# Mutating a minibinder against thiamine-phosphate synthase

The target is thiamine-phosphate synthase from Corynebacterium.

Target sequence: MSNEEDYAIYLVTDPVLCGARGVVETVRLAVDGGVHTVQLRDKHASFDQQLSQLEQLAVVIDGRAKLVINDRLDVAVEAQRRGIAIDGVHLGQGDKSVLVARDKLGADAVIGLTANTEDHLAAVAALPAGTVDYLGVGVIRPTYTKPDHPPALGIAGFAHLTALASVPTVAIGGVLQEDIAALRSAGAAGVCFVSALCAAEDPEHVARSMAESWKE

Starting minibinder sequence: QLLFDLDDDDFDDEDFNYFFVKYMRPQYEAAGGLMSKEEFRRRAEEFMKEQGLVPAPDFDFDLYYNLVRQ

Modelled complex:
Amino acid sequence: MSNEEDYAIYLVTDPVLCGARGVVETVRLAVDGGVHTVQLRDKHASFDQQLSQLEQLAVVIDGRAKLVINDRLDVAVEAQRRGIAIDGVHLGQGDKSVLVARDKLGADAVIGLTANTEDHLAAVAALPAGTVDYLGVGVIRPTYTKPDHPPALGIAGFAHLTALASVPTVAIGGVLQEDIAALRSAGAAGVCFVSALCAAEDPEHVARSMAESWKE
Amino acid sequence: QLLFDLDDDDFDDEDFNYFFVKYMRPQYEAAGGLMSKEEFRRRAEEFMKEQGLVPAPDFDFDLYYNLVRQ
């Protein structure tokens, strides 16, 4: 059972956005500031590279935040086998089934799922209780637009889906610190940041400020 | 040369960041590190347009400008 504060300030890594500092040092600083969950996301890295990154992240996090990996259930299973302090996975709609992930990682693992439509939420509600611990719901604000793609959810769309959700929701996609109050009022269990933390000049200070904003 | 596969449903912001910086950093370096923010933005907008993307109104060009200068 997830703690209500487990997802409050949620960092998803991006190795490009972390810049010269790199992912590991950025995460260390952000966790020093009070980040509650870290998701390793590096789709261009190999199995061995992601496993090595998880090991380094587990060390610098030192149990102060949850650690999950994006997509790569195979890496998560091997990390568990090696005793790396990984908490679980976050999956998208095109990734491995959350049922398979629960089966392989066990009852205590954290399993998140991206779910952005009413149909996605209905599918989650039909799963056995305890299959998924939280939903990532987005995007809140786009970075760019493509022809013929649907518009961003925005805070209003997030609030609508959160009201229908059967598990805690985390706001994802283009989120800024100034969105925290509105997203929490919309029912978010957490707020996920990528660029605002990864590319911050001072990730520790930014994370601390975000954590303070969440508590207000 | 098209770097973005817009028809790929799996193309996301992580892919955008990877290819955008991969394209823009050599542009900045070829200018001897003297490219202004305004010139960077102009070239970045042109590149995104060639790729079929429209930057959001609050697209953070300064974030990427600072990244390529590292």

All structures and binding outcomes described here are computed predictions, and none has been measured.

## 1. V54→T

V54 sits in a binder loop, where its backbone hydrogen-bonds to the backbone of target T145. With threonine here, the candidate ranks higher than the starting design and becomes the parent sequence.

T54 makes the same bond, so the contacts do not explain the gain. Threonine keeps valine's branched shape while adding a hydroxyl, which may suit this loop.

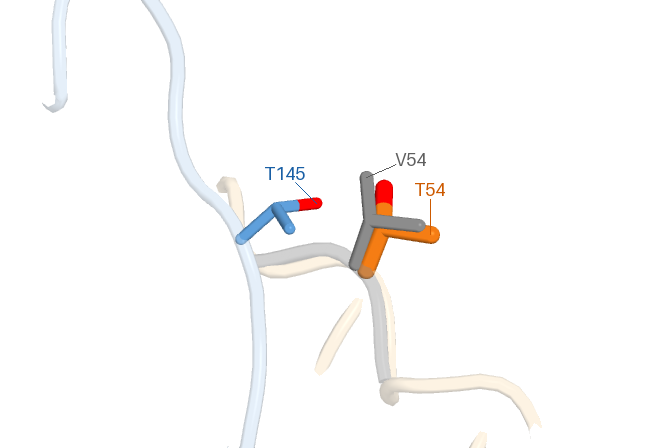
V54→T beside target T145, with the old side chain gray, the new one orange and the target blue. Each close-up shows one of several predicted models, with close polar atoms joined by dashes; only those that persist from model to model count as bonds in the text.

## 2. L2→K and E14→Q

Binder loop residue L2 has no lasting contact with the target. E14, in helix 1, lies against target R41, D42 and K43, forming a salt bridge with R41 and a hydrogen bond to the K43 backbone, but its charge is close to the negative D42. Predicted affinity rises, and both mutations are carried forward.

K2 stays out of contact. Q14 hydrogen-bonds to the backbones of target T13, R41 and K43 and rests against D14, R41 and K43. A neutral amide avoids repelling D42 and can donate hydrogen bonds, which plausibly outweighs the lost salt bridge, although Q14 is not tested alone.

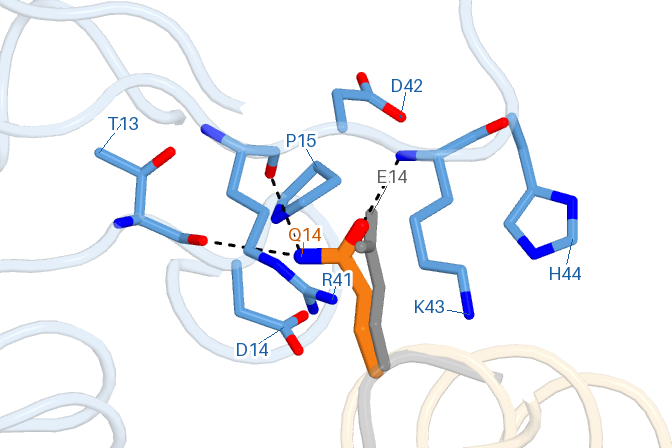
E14→Q among target T13, D14, R41, D42 and K43.

## 3. F47→L, L63→M and L67→I

F47, in binder helix 2, makes no regular target contact. In helix 3, L63 touches target A199 and L67 touches target L17. The candidate comes out ahead in the prediction, so all three mutations enter the parent sequence.

L47 remains off the interface and I67 still meets target L17, while M63 now spans target L17, S195 and A199. Methionine's longer, flexible chain may fit this largely nonpolar patch better, though the gain belongs to the mutations as a group.

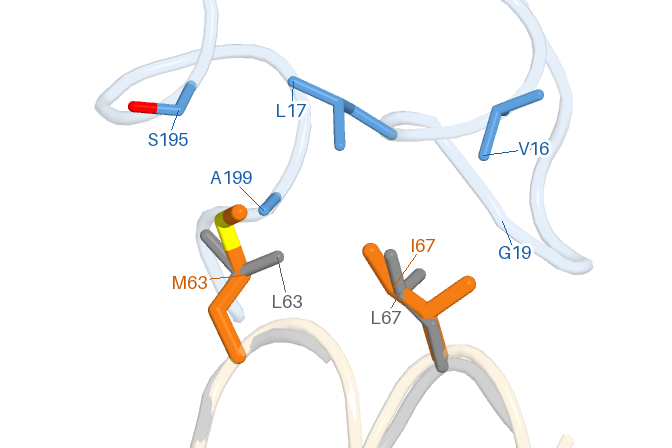
L63→M and L67→I near target L17, S195 and A199.

## 4. L3→I and D9→P

Both residues lie in the binder's opening loop, and neither consistently touches the target. This candidate is predicted to bind more tightly and becomes the parent sequence.

I3 and P9 form no lasting contacts either, leaving the result unexplained at the interface. Proline restricts backbone motion and might help hold the loop in a useful shape.

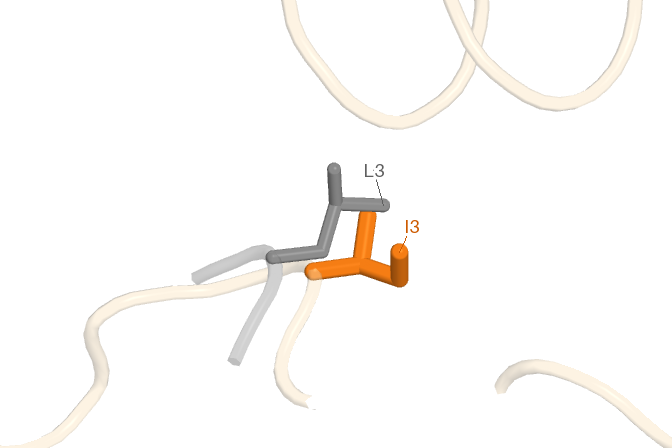
L3→I, with no target residue near enough to draw.

## 5. N17→H and I67→Y

Binder N17, in helix 1, hydrogen-bonds to target D14 and sits against target V16 and L17. I67 meets that same leucine from helix 3. The candidate ranks far lower, and the parent sequence stays.

H17 retains the asparagine's contacts. Y67 still touches target L17, adds a hydrogen bond to its backbone and reaches G19. The contacts therefore give no clear cause, though either ring may be awkward to accommodate. Extra contacts need not mean a better fit.

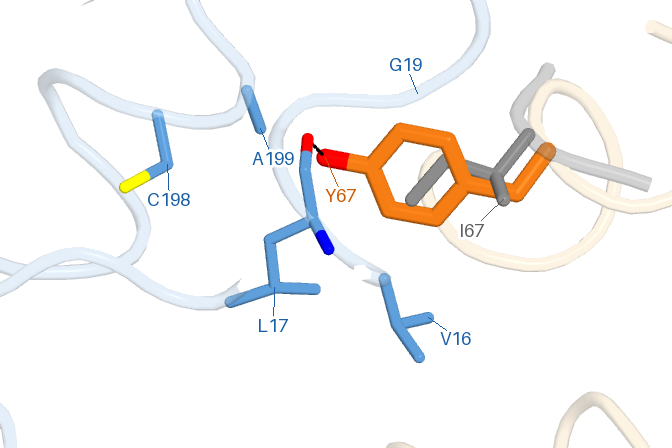
I67→Y near target V16, L17, G19 and A199.

## 6. D10→W and D13→L

Binder loop residue D10 has a backbone hydrogen bond with target K43, and D13, in helix 1, hydrogen-bonds to target T143. Predicted affinity falls sharply, so neither mutation is kept.

W10 has no stable hold on the target, and L13 touches T143 without bonding to it. Binder Q14 also stops resting against target D14. The likely cost is trading polar links for hydrophobic bulk, while removing negative charge near the target's basic loop.

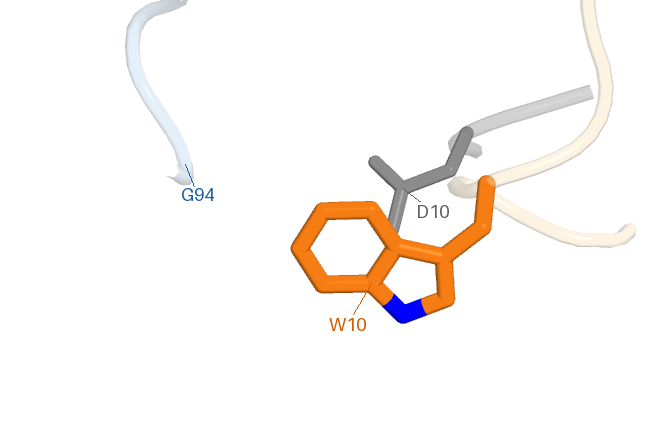
D10→W with target G94.

## 7. Q14→N and M63→Y

In helix 1, binder Q14 bonds to the target backbone at T13, R41 and K43. In helix 3, M63 covers target L17, S195 and A199. The candidate comes out far behind in the prediction and is dropped.

The binder can no longer be placed reliably, so there are no new contacts to interpret. Asparagine may be too short to reach glutamine's partners, or tyrosine too bulky and rigid for methionine's site.

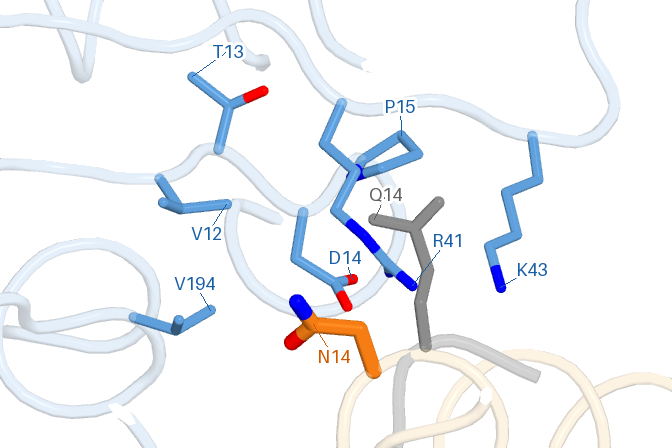
Q14→N with target T13, D14, R41 and K43.

## 8. F16→R and A56→E

Binder F16, in helix 1, lies against target Y144. Binder loop residue A56 touches target T143, and their backbones share a hydrogen bond. This pair ranks lower, leaving the parent sequence unchanged.

R16 still meets Y144. E56 touches target P142 and T143 and hydrogen-bonds to T145, but the backbone bond to T143 is gone. Binder F59 also leaves T143, and binder L6 loses a backbone hydrogen bond with target K146. The long, charged replacements may disturb how the binder sits along this target loop.

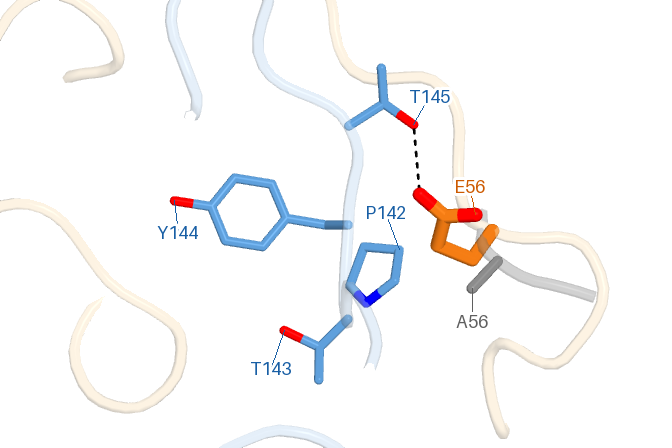
A56→E alongside target P142, T143, Y144 and T145.

## 9. D12→K and D15→Y

Binder D12, just before helix 1, forms salt bridges with target R41 and K43. D15, within the helix, pairs with K43 too and hydrogen-bonds to target H44. The candidate is predicted to bind much more weakly and is set aside.

No dependable bound arrangement emerges. Electrostatics offers a likely reason: both acidic partners of K43 disappear, and lysine brings positive charge toward an already positive patch.

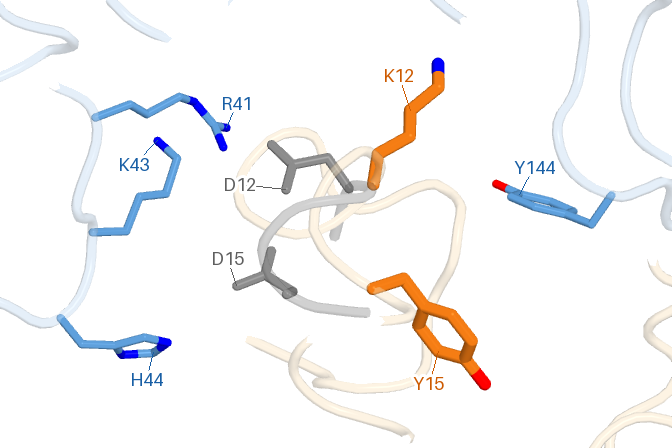
D12→K and D15→Y with target R41, K43, H44 and Y144.

## 10. F11→V and I67→M

F11, in the binder's opening loop, only grazes target K43 and Y144, while I67 in helix 3 rests on target L17. Predicted affinity falls steeply, and the parent sequence is retained.

V11 brushes only K43, and M67 still meets L17. These small contact changes do little to explain so large a loss. Phenylalanine might support the loop's shape, or methionine might fit less snugly than isoleucine.

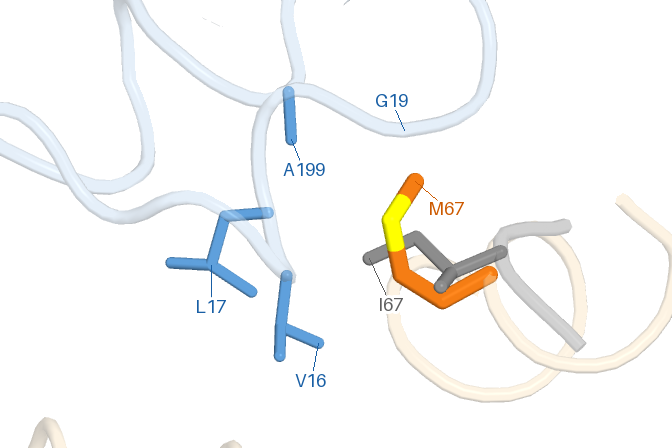
I67→M near target V16, L17, G19 and A199.

## 11. I67→L

This mutation restores the starting residue in helix 3, where I67 touches target L17. The candidate ranks about level with the parent sequence, which keeps isoleucine.

L67 makes the same contact, so either branched hydrophobic side chain seems adequate. This suggests that the gain in candidate 3 owes more to L63→M, F47→L or both.

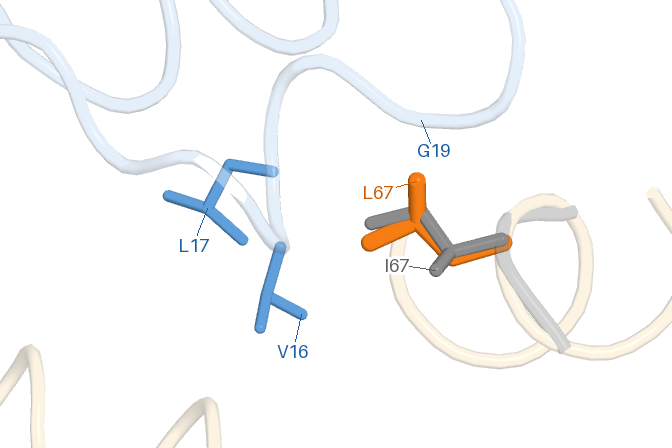
I67→L beside target V16, L17 and G19.

## 12. F11→M and M63→N

Binder loop residue F11 lightly brushes target K43 and Y144, and M63 in helix 3 lies across target L17, S195 and A199. The candidate ranks much lower and is discarded.

M11 skims target K43, Y144 and K146, N63 has no lasting contact, and the binder shifts. Binder D12 and F19 no longer nestle against target K43 and H44 respectively, binder D13 loses its bond to target T143, and binder D10 approaches the like-charged target D95. A short, polar N63 may release a hydrophobic anchor. However, both candidates that replace F11 fare badly, so that ring may matter too.

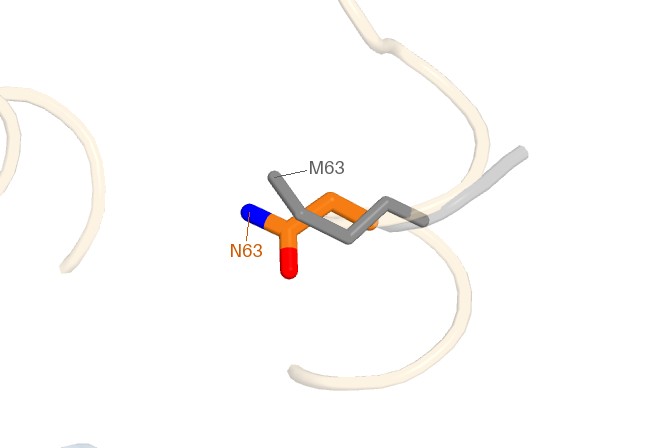
M63→N, with the old binder overlaid on the new pose and no target residue near enough to draw.

## 13. D13→E

Binder D13, in helix 1, hydrogen-bonds to target T143. Lengthening it leaves predicted affinity essentially unchanged, and the parent sequence keeps aspartate.

E13 preserves the bond, adds one to the T143 backbone and leans against that residue. The cost of ordering a more flexible side chain may cancel the benefit.

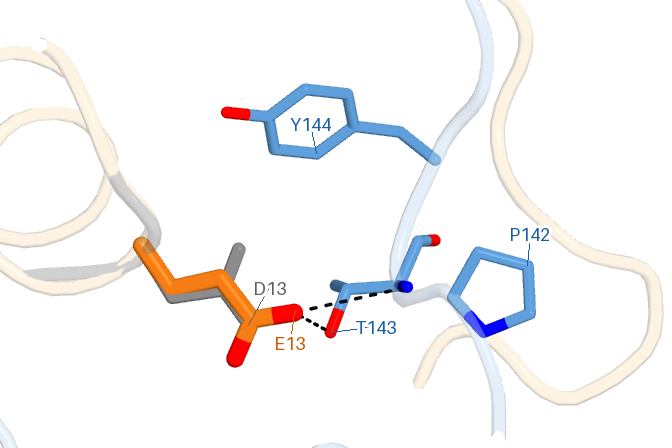
D13→E next to target P142, T143 and Y144.

## 14. N17→W and Y18→D

In binder helix 1, N17 bonds to target D14 and touches target V16 and L17, while Y18 lies against target V16 and H44. The prediction puts this candidate far behind, and neither mutation is adopted.

W17 touches target D14, L17 and V194 but lacks the hydrogen bond, and D18 keeps only V16. Their neighbours change partners: binder D13 trades target T143 for a salt bridge with R41, and binder Q14 bonds to target D14 instead of the T13 backbone. Added bulk at 17, the lost ring at 18, or both probably upset the helix's polar network.

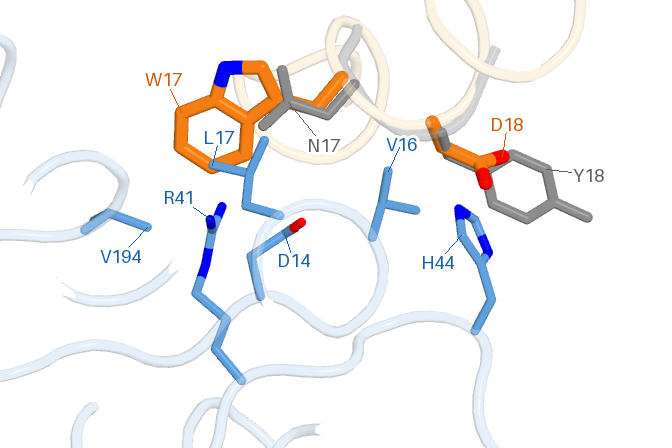
N17→W and Y18→D among target D14, V16, L17, H44 and V194.

## 15. F16→R

Binder F16, the helix 1 partner of target Y144, now changes alone. The candidate is predicted to bind far more weakly, so phenylalanine stays.

R16 still touches Y144 and gains a hydrogen bond to target T143, while binder D13 loses its own. Arginine may displace that bond and substitute poorly for an aromatic ring. The loss is milder in candidate 8, suggesting that A56→E partly compensates when arginine is present.

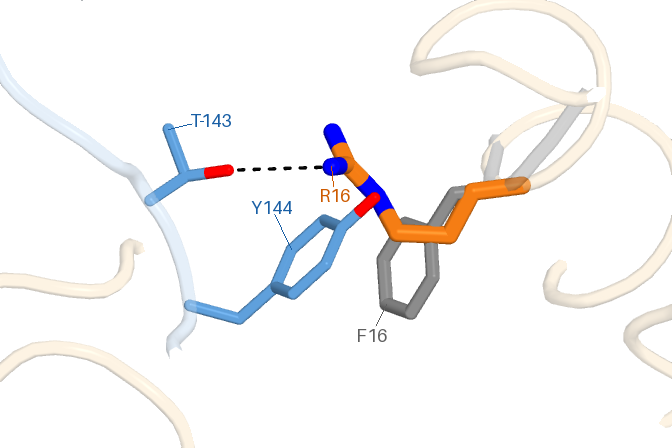
F16→R beside target T143 and Y144.

## The final design and what the target wants

Candidate 4 is the best overall and ranks far higher than the starting design. It carries L2→K, L3→I, D9→P, E14→Q, F47→L, V54→T, L63→M and L67→I, and its interface is predicted with confidence.

Final sequence: QKIFDLDDPDFDDQDFNYFFVKYMRPQYEAAGGLMSKEEFRRRAEELMKEQGLTPAPDFDFDMYYNIVRQ

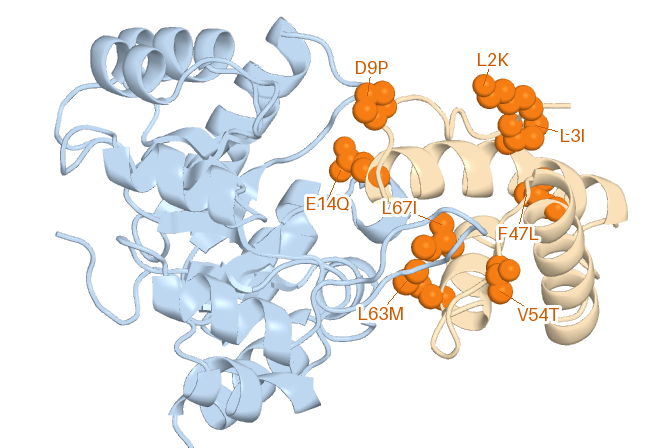
The final complex, with the target pale blue, the binder pale orange and side chains that differ from the start as orange spheres.

The predictions favor an interface centred on binder helix 1 and the loop before it. Acidic residues at 12 and 15 complement the target's R41 and K43 patch, whereas position 14, near target D42, appears to prefer a neutral amide with glutamine's reach. Position 13 accepts either aspartate or glutamate to bond with target T143. A compact polar residue at 17 and aromatic rings at 16 and 18 complete this face, with the clearest evidence for F16 against target Y144.

On the flanks, the favored design uses backbone hydrogen bonds from binder 54 and 56 to target T145 and T143. Helix 3 supplies hydrophobic contact around target L17 and A199, through methionine at 63 and isoleucine or leucine at 67.

The predictions argue against arginine at binder position 16. Less certainly, because the mutations come in pairs, they also disfavor removing the acids at 10, 12, 13 and 15, shortening Q14, replacing F11 or Y18, placing rings at 17, 63 or 67, and making position 63 short and polar.